The target is an HTH cro/C1-type domain-containing protein from Actinomycetota, part of a family best known for binding DNA. The binder is a nanobody, a single antibody domain that recognizes its partner mainly through three loops, CDR1 to CDR3. The structures are computed models, and the direction of every change in binding is likewise a computational prediction that no measurement has confirmed. Residues are numbered sequentially along each chain.

Target sequence: MAKSTKVVGLDWLYRKMDEHEYSSLQAVAEACDLNRGNLYRYFTFETRPSIEVLPKLCSGLNASPLEVLTALGIQFD
Starting nanobody sequence: QVQLVESGGGLVQVGGSLRLSCVVSGSVSSLDFIGWYRQAPGKRREMVADILPNGHIFYAGSVKGRFTISRDNAKKTSYLQMNNVKPEDTGVYYCRLDLSPDYWGQGTQVTVSS

Folding the sequences together gives this model.
């Protein structure tokens, strides 16, 4: 696997914000129907989201489950 | 218990300036996750400015370049400097501190007159 840079966490989230033109973390939270503080804590790896959060992230960020789980720091393989 | 008290609201002319303050009291170790929100009559409360724990700052597009959020951890106070105010800035301004859970102030009224 020759992937020298894997974007995860807040860096990934900021890229998604740019792609979707979200102007703030609060706007992302509203789009995903999530609490902003928890969203921050998910992508700084301070809190593990419950499984019900994943579909909301996928929908609000137009991202696949694999992409979202990877961004949350879950490694496959 | 944590309490947030806003002050500095009032009447201001279009193009003028106003500085809002939010004093936080209680057992609080930091103001790392603090922001300002506003609610105009008949509208939902909206974000004006947020400081994230990593220091990143977001501003609503409608206030960017005109408003500045800051904080003084020693005084447990956040400030919102409002410059070049417009009629659409009229509303109740709330500070928000996210300690998981969120704490909100009771708000301070800002009225922009021509």
């Amino acid at each position: 696997m020759a992937k020298s840079t894997k974007v995860v966490g807040l860096d990934w989230l900021y890229r998604k914000m740019d792609e979707h033109e979200y102007s703030s973390l609060q706007a992302v939270a509203e789009a995903c129907d999530l609490n902003r503080g928890n969203l921050y804590r998910y992508f700084t790896f301070e809190t593990r989201p419950s499984i019900e959060v994943l579909p909301k992230l996928c929908s609000g960020l137009n991202a696949s489950p694999l992409e979202v789980l990877t961004a949350l720091g879950i490694q496959f393989d | 218990q944590v309490q947030l008290v806003e002050s500095g609201g009032g009447l201001v002319q279009v193009g003028g300036s106003l500085r809002l303050s939010c004093v936080v009291s209680g057992s609080v170790s930091s103001l790392d996750f603090i922001g300002w929100y506003r609610q105009a009559p008949g509208k939902r409360r909206e974000m004006v400015a947020d400081i994230l724990p990593n220091g990143h700052i977001f501003y609503a597009g409608s206030v960017k370049g005109r408003f500045t959020i800051s904080r003084d951890n020693a005084k447990k106070t956040s400030y919102l400097q409002m410059n070049n105010v417009k009629p659409e800035d009229t509303g109740v301004y709330y500070c928000r501190l996210d300690l998981s859970p969120d704490y909100w102030g009771q708000g301070t009224q800002v009225t922009v007159s021509s």

The starting design sits on a patch of the target that mixes greasy and aromatic residues (Tyr14, Met17, Leu25, Tyr40) with basic ones (Arg36, Arg41). From CDR1, the binder's Phe33 lies against target Arg36, Gly37 and Tyr40. In CDR2, Leu52 touches target Leu25 and Tyr40, Pro53 rests on Tyr40, the backbone of Asn54 hydrogen-bonds to Tyr40, and Phe58 sits among Tyr14, Met17, Ser23 and Ser24. The binder's Asp50 and Asp98, the latter in CDR3, form salt bridges with target Arg36. Framework Tyr37 hydrogen-bonds to target Gln26 and Arg36. Arg96 also bonds to Gln26, although its positive charge lies near that of Arg36.

The first mutant combines Leu31Ile in CDR1, Pro53Gly and Phe58Tyr in CDR2, and Ser100Tyr in CDR3. Its predicted affinity for the target falls far below that of the incumbent, here the starting design. The model gives no reliable placement, so the new contacts cannot be read. Glycine has no side chain to replace Pro53 against target Tyr40, which may contribute, but the four mutations cannot be separated. The starting design stays.

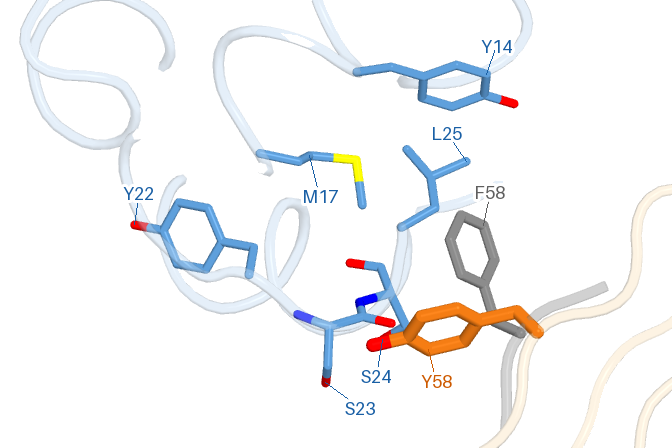
Phe58Tyr laid onto the earlier design's pose, near target Tyr14, Met17, Ser23, Ser24 and Leu25, with the old side chain gray, the new one orange and the target's residues blue. The close-ups each come from a single predicted structure, whose polar contacts are dashed; the discussion ignores those that don't recur across predictions.

The second mutant carries Asp50Leu and Asn54Tyr in CDR2, with Asp98Phe and Leu99Asn in CDR3. Its interaction with the target is predicted to be weaker than the incumbent's. The binder settles in a different pose: Leu50 meets target Phe76, Phe98 meets Ile74 and Phe76, and Tyr54 lies on Ile51, Glu52 and Pro55, its side chain hydrogen-bonding to the backbone of Ile51 and Glu52. Two acidic residues that had paired with target Arg36 are gone, and losing that charge match probably matters. The incumbent is unchanged.

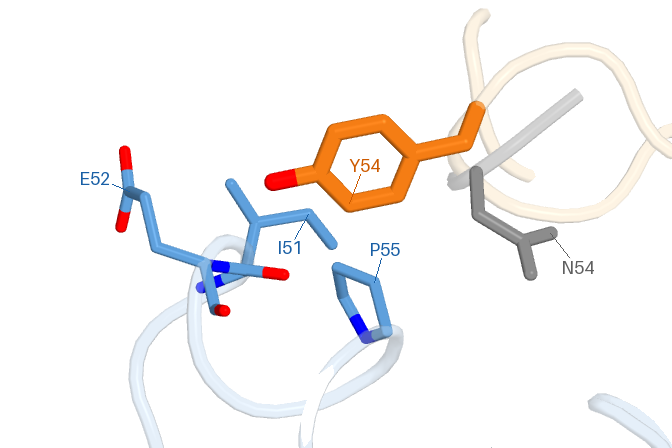
Asn54Tyr, with the old binder laid onto the new pose, near target Ile51, Glu52 and Pro55.

The third mutant has one mutation, Asp102Arg in CDR3. The association of this binder with the target is predicted to deteriorate badly. In the incumbent, Asp102 only grazes target Asn35, and the mutant has no trustworthy pose to compare. The likely problem is charge: an arginine here brings a positive group towards a surface that already holds Arg36. The mutation is dropped.

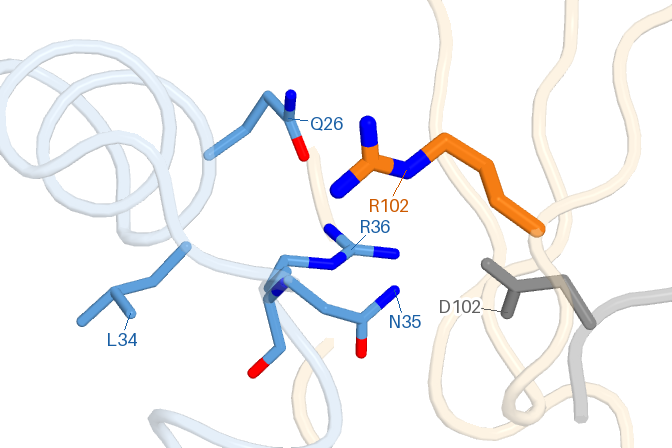
Asp102Arg in CDR3, near target Gln26, Leu34, Asn35 and Arg36.

The fourth mutant is Leu52Ala, alone in CDR2. Its modelled affinity for the target drops far below the incumbent's. Leu52 normally lies against target Leu25 and Tyr40, whereas the alanine mutant cannot be placed with confidence. Alanine is probably too small to fill the greasy space that leucine occupies. Leu52 is kept.

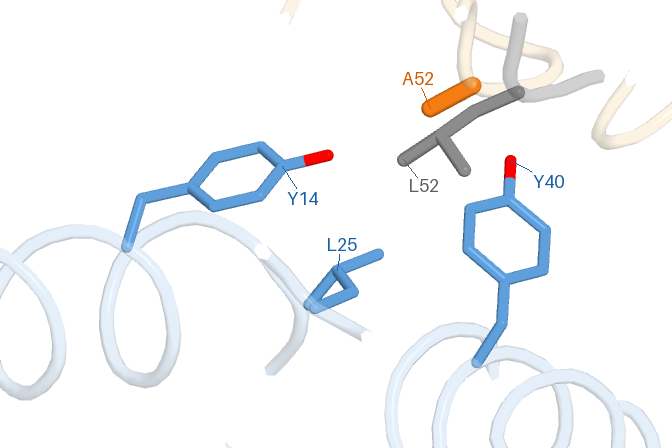
Leu52Ala in CDR2, near target Tyr14, Leu25 and Tyr40.

The fifth mutant brings together Pro53Phe, Asn54Ala and Tyr59Arg in CDR2 and Ser100Gly in CDR3. The interaction with the target is predicted to be greatly weakened. Pro53 and the backbone of Asn54 both contact target Tyr40 in the incumbent, while Tyr59 and Ser100 make only marginal contacts. No dependable pose emerges, so the contacts don't show which mutation does the damage. The incumbent stands.

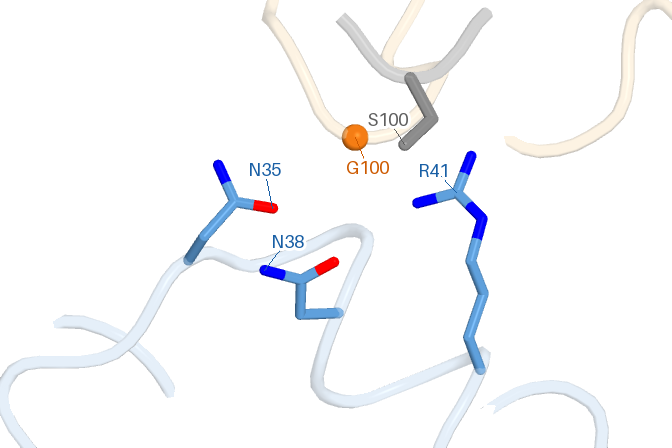
Ser100Gly in CDR3, near target Asn35, Asn38 and Arg41.

The sixth mutant isolates Phe58Tyr in CDR2. The association with the target is expected to worsen, though less drastically than in the mutant before it. The binder shifts. Tyr58 keeps its contact with target Tyr14 but loses Met17, Ser23 and Ser24, and Phe33 loses Arg36 and Gly37. New contacts appear, including a hydrogen bond from Asp50 to Tyr14 and a salt bridge from Asp102 to Arg36, yet they don't seem to compensate. Perhaps the added hydroxyl is poorly accommodated in this version of the binder. Phe58 is retained.

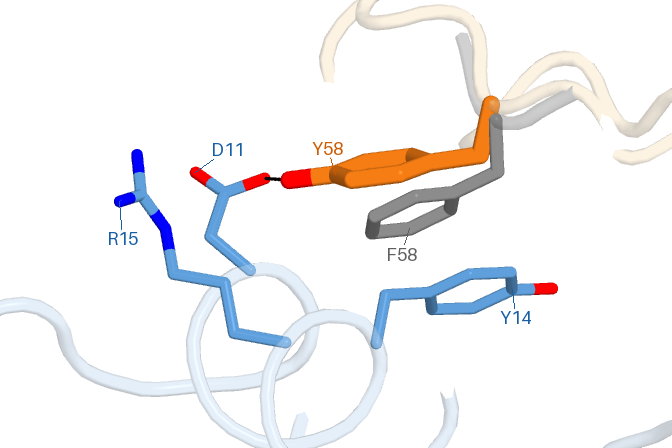
Phe58Tyr, with the old binder laid onto the new pose, near target Asp11, Tyr14 and Arg15.

The seventh mutant combines Phe33Leu in CDR1 with Leu52His, Pro53Thr and Phe58Ile in CDR2. Its computed affinity for the target falls sharply against the incumbent's. All four positions touch the target in the incumbent, and the mutant has no reliable pose. Two aromatic side chains disappear and a polar histidine replaces Leu52, so the greasy contact surface probably suffers, but blame cannot be divided. Nothing is carried forward.

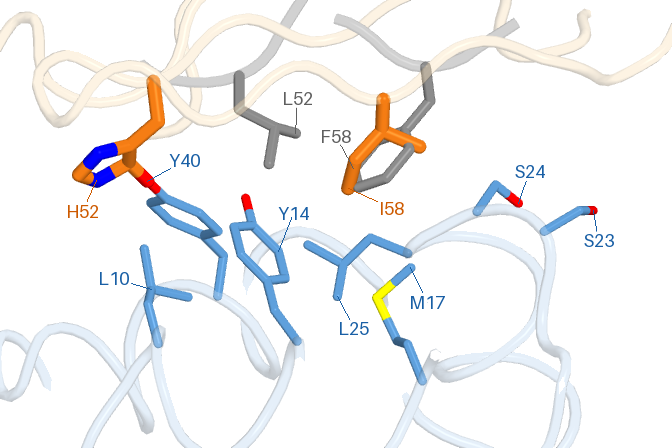
Phe58Ile and Leu52His in CDR2, near target Leu10, Tyr14, Met17, Ser23, Ser24, Leu25 and Tyr40.

The eighth mutant pairs Leu31Ile and Asp32Asn, neighbours in CDR1. The interaction with the target is predicted to be much stronger, and this mutant becomes the incumbent. Neither residue has a steady target contact before or after, so any effect must be indirect. Elsewhere, Asp50 now also lies against target Arg36, while Asp102 hydrogen-bonds to Asn35 and forms a salt bridge with Arg36. Those acidic contacts suit a basic surface, but the contacts don't explain how the CDR1 mutations produce them, or which one matters.

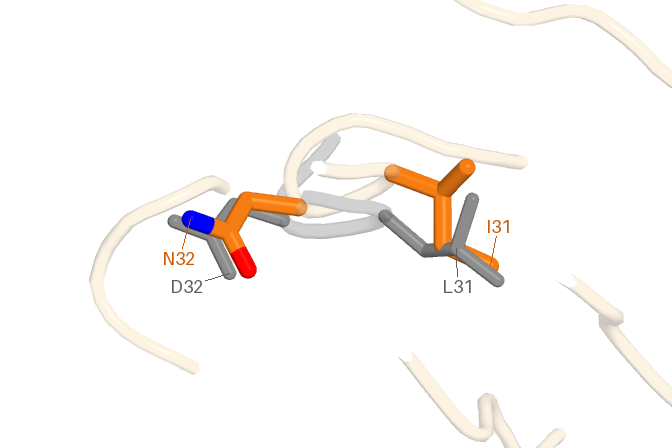
Leu31Ile and Asp32Asn in CDR1, with no target residue close enough to be drawn.

The ninth mutant adds Asn54Asp in CDR2 to that design. The association of this binder with the target seems, by prediction, to improve, and the mutation is carried forward. The backbone hydrogen bond to target Tyr40 survives. The new Asp54 side chain also reaches Leu10 and Tyr14 and hydrogen-bonds to Tyr14, while Leu52 gains contact with Tyr14 and Phe58 gives up Leu25. A charged carboxylate is a good hydrogen-bonding partner for a tyrosine hydroxyl, which may be why aspartate does better here than asparagine.

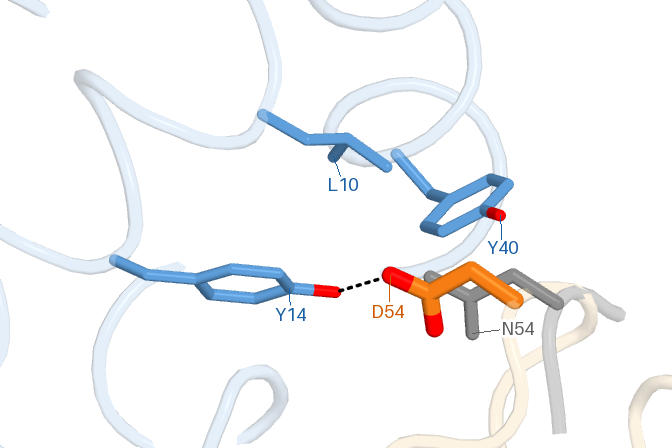
Asn54Asp in CDR2, near target Leu10, Tyr14 and Tyr40.

The tenth mutant carries Phe33Asp in CDR1, Pro53Glu and Phe58Ile in CDR2, and Asp98Glu in CDR3. Its predicted affinity for the target falls far below the incumbent's. In the incumbent, Asp98 pairs with both target Arg36 and Arg41, and Phe33, Pro53 and Phe58 provide mostly nonpolar contact. The mutant cannot be placed reliably. Putting charge where Phe33 and Pro53 meet target Tyr40 is a plausible cause, though the mutations arrive together. The incumbent remains.

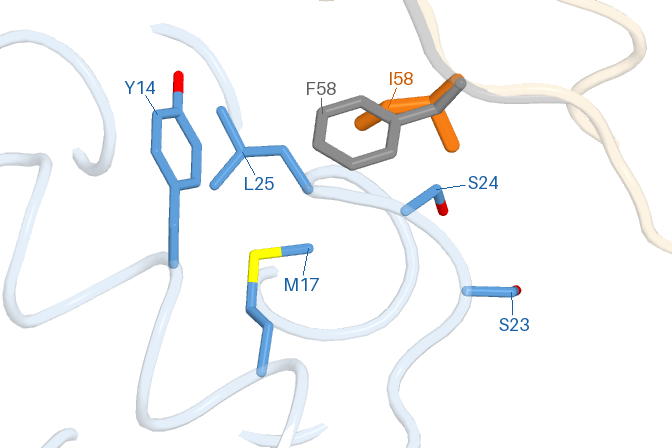
Phe58Ile laid onto the earlier design's pose, near target Tyr14, Met17, Ser23, Ser24 and Leu25.

The eleventh mutant joins Ser30Gly in CDR1, Phe58Tyr in CDR2, and Ser100Gly and Pro101Gly in CDR3. The interaction with the target is predicted to be strengthened, and all four mutations enter the new incumbent. Tyr58 keeps target Met17 and Ser24 but loses Tyr14, Gly100 and Gly101 just brush Arg41, and Asp98 no longer pairs with Arg36. That tally doesn't account for a gain. Phe58Tyr alone did worse in the starting design, so its effect may depend on its surroundings, and no single mutation earns the credit.

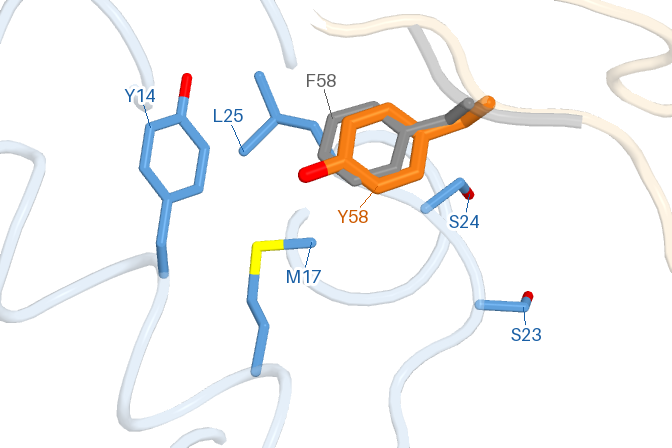
Phe58Tyr in CDR2, near target Tyr14, Met17, Ser23, Ser24 and Leu25.

The twelfth mutant pairs Leu52Asn in CDR2 with Gly101Tyr in CDR3. The association with the target is predicted to deteriorate severely. Asn52 keeps target Leu25 and hydrogen-bonds to Tyr14, but loses Tyr40; Tyr101 has no steady contact. Ile31, Phe33 and Tyr58 each gain a contact, while Tyr37 and Met47 lose theirs with Gln26. A polar asparagine is probably a poor substitute for leucine beside greasy residues, though Gly101Tyr may share the blame. Both are discarded.

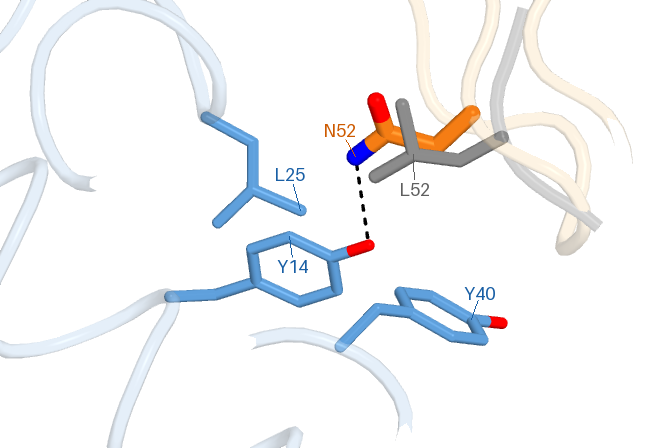
Leu52Asn in CDR2, near target Tyr14, Leu25 and Tyr40.

The thirteenth mutant returns four positions to their starting residues: Asn32Asp, Asp54Asn, Tyr58Phe and Gly100Ser. Its modelled affinity for the target falls far below the incumbent's. Asp54 had bonded to target Tyr14, and Tyr58 had touched Met17 and Ser24, but no reliable pose shows what replaces them. Losing the aspartate's charge may contribute. The incumbent keeps all four of its residues.

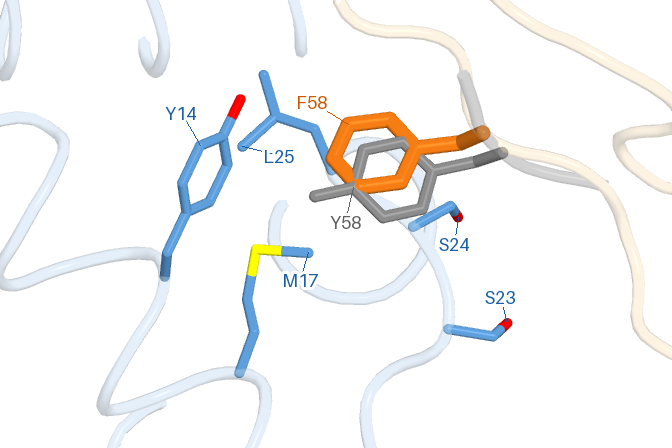
Tyr58Phe in CDR2, near target Tyr14, Met17, Ser23, Ser24 and Leu25.

The fourteenth mutant carries Gly30Ser, Asp54Gly, Gly100Asp and Gly101Thr. The interaction with the target is predicted to be much weaker. Glycine at 54 has no side chain to bond to target Tyr14, a likely part of the loss, but the pose is unreliable and the other three changes are not isolated. The incumbent holds its place.

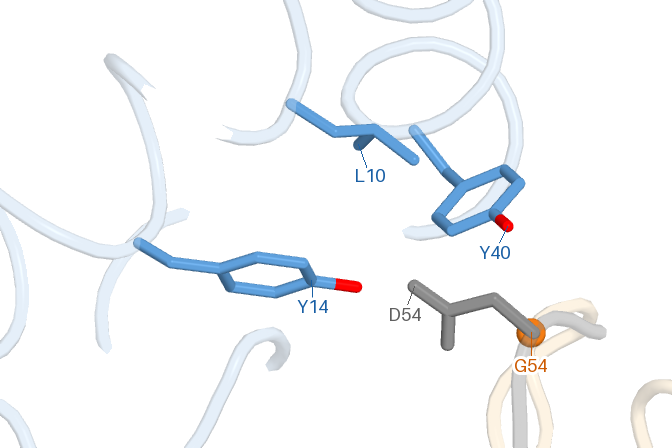
Asp54Gly laid onto the earlier design's pose, near target Leu10, Tyr14 and Tyr40.

The fifteenth mutant makes two neighbouring changes in CDR2, Pro53Gly and Asp54Asn. By prediction, the association with the target deteriorates markedly. Pro53 lies on target Tyr40, and Asp54 bonds to Tyr14 through its side chain and Tyr40 through its backbone. Replacing them removes a nonpolar side chain and a negative charge, either of which could matter. Without a dependable pose, they cannot be told apart. Both mutations are rejected.

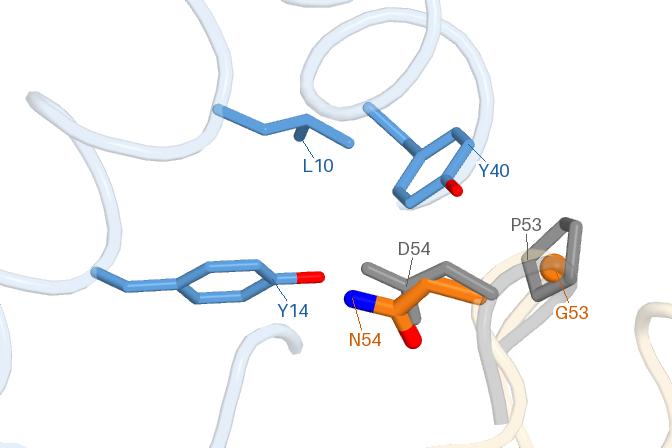
Asp54Asn and Pro53Gly laid onto the earlier design's pose, near target Leu10, Tyr14 and Tyr40.

The sixteenth mutant is Tyr58Val alone. Its predicted affinity for the target falls far below the incumbent's. Val58 still touches target Ser24 but loses Met17. Valine is smaller and not aromatic, so it probably covers too little of this surface. Tyr58 stays.

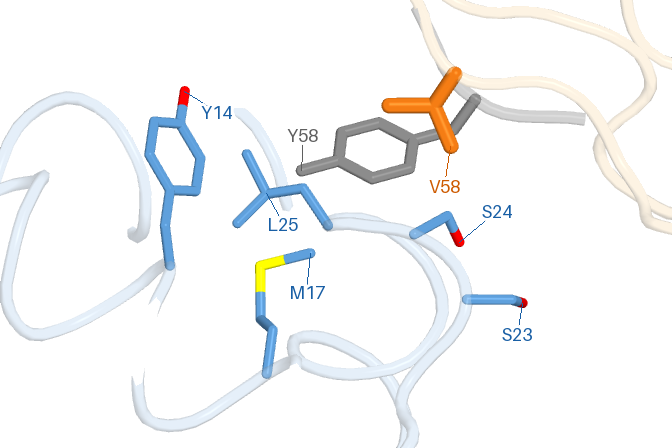
Tyr58Val in CDR2, near target Tyr14, Met17, Ser23, Ser24 and Leu25.

The seventeenth mutant pairs Phe33Thr in CDR1 with Tyr58Thr in CDR2. The interaction with the target is predicted to be severely weakened. Phe33 covers target Arg36, Gly37 and Tyr40, and Tyr58 touches Met17 and Ser24. Two small threonines probably cannot replace that aromatic bulk, although the pose is too uncertain to show it. The incumbent is kept.

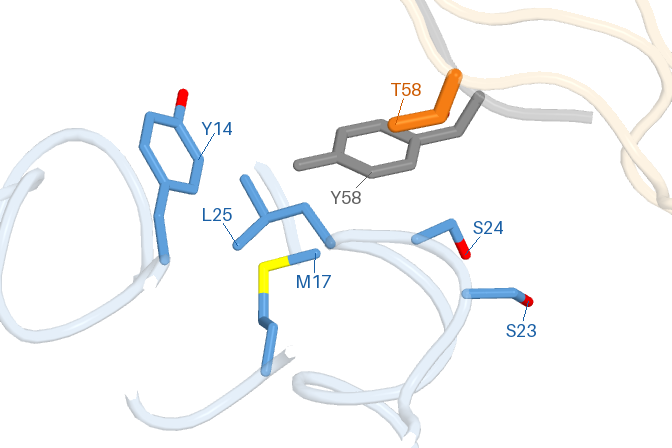
Tyr58Thr in CDR2, near target Tyr14, Met17, Ser23, Ser24 and Leu25.

The eighteenth mutant combines Gly30Ser, Asp54Asn, Tyr58Phe and Gly100Asp. The association with the target is again predicted to be far poorer. Asp54's charge is lost once more, which may contribute, but no trustworthy pose separates the four effects. None is adopted.

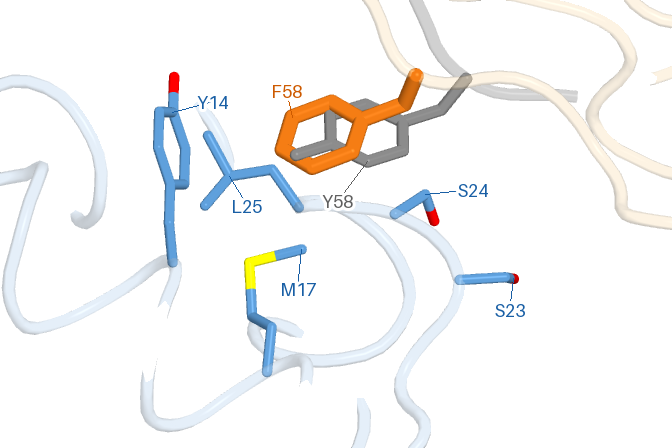
Tyr58Phe in CDR2, near target Tyr14, Met17, Ser23, Ser24 and Leu25.

The best design overall is therefore the eleventh mutant, predicted to bind far better than the starting design. It carries Ser30Gly, Leu31Ile, Asp32Asn, Asn54Asp, Phe58Tyr, Ser100Gly and Pro101Gly.

Final nanobody sequence: QVQLVESGGGLVQVGGSLRLSCVVSGSVSGINFIGWYRQAPGKRREMVADILPDGHIYYAGSVKGRFTISRDNAKKTSYLQMNNVKPEDTGVYYCRLDLGGDYWGQGTQVTVSS

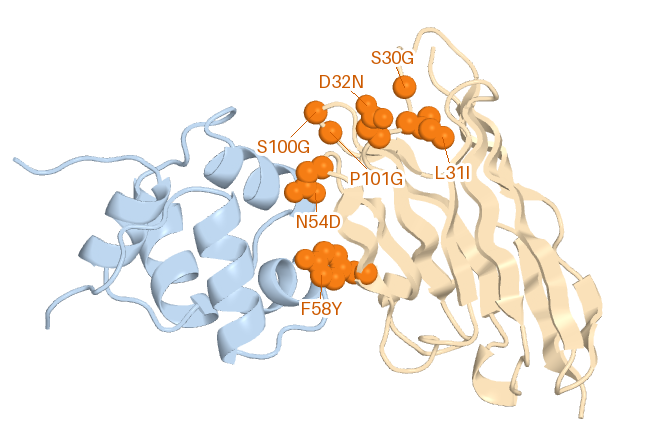
The whole final complex, with the target pale blue, the binder pale orange and the side chains that differ from the start shown as orange spheres.

What the predictions favor for this target is a nonpolar core ringed by acidic groups. Position 52 wants leucine against target Tyr14, Leu25 and Tyr40: alanine alone fails there, and asparagine and histidine fail in company. Position 33 appears to want phenylalanine and position 53 proline, since every set of changes that replaces either does worse, though neither is tested alone. Position 58 favors a large aromatic. Valine alone is much worse, and whether phenylalanine or tyrosine is preferred seems to depend on the rest of the binder.

Around that core, acidic side chains suit the target's basic residues. Asp50 and Asp102 pair with Arg36 and Asp98 with Arg41 in the final model; arginine at 102 is clearly disfavored, while the evidence at 50 and 98 comes only from combined changes. Aspartate at 54 is favored over asparagine in a direct comparison, with its bond to target Tyr14 the likely reason. Framework Tyr37 and Arg96 reach Gln26 and are never varied. The CDR1 changes at 31 and 32 help as a pair without touching the target, and the glycines at 30, 100 and 101 arrive with Tyr58, so their separate value remains open. The things to avoid are shrinking or polarizing the core, adding positive charge near Arg36, and disturbing several contact residues at once.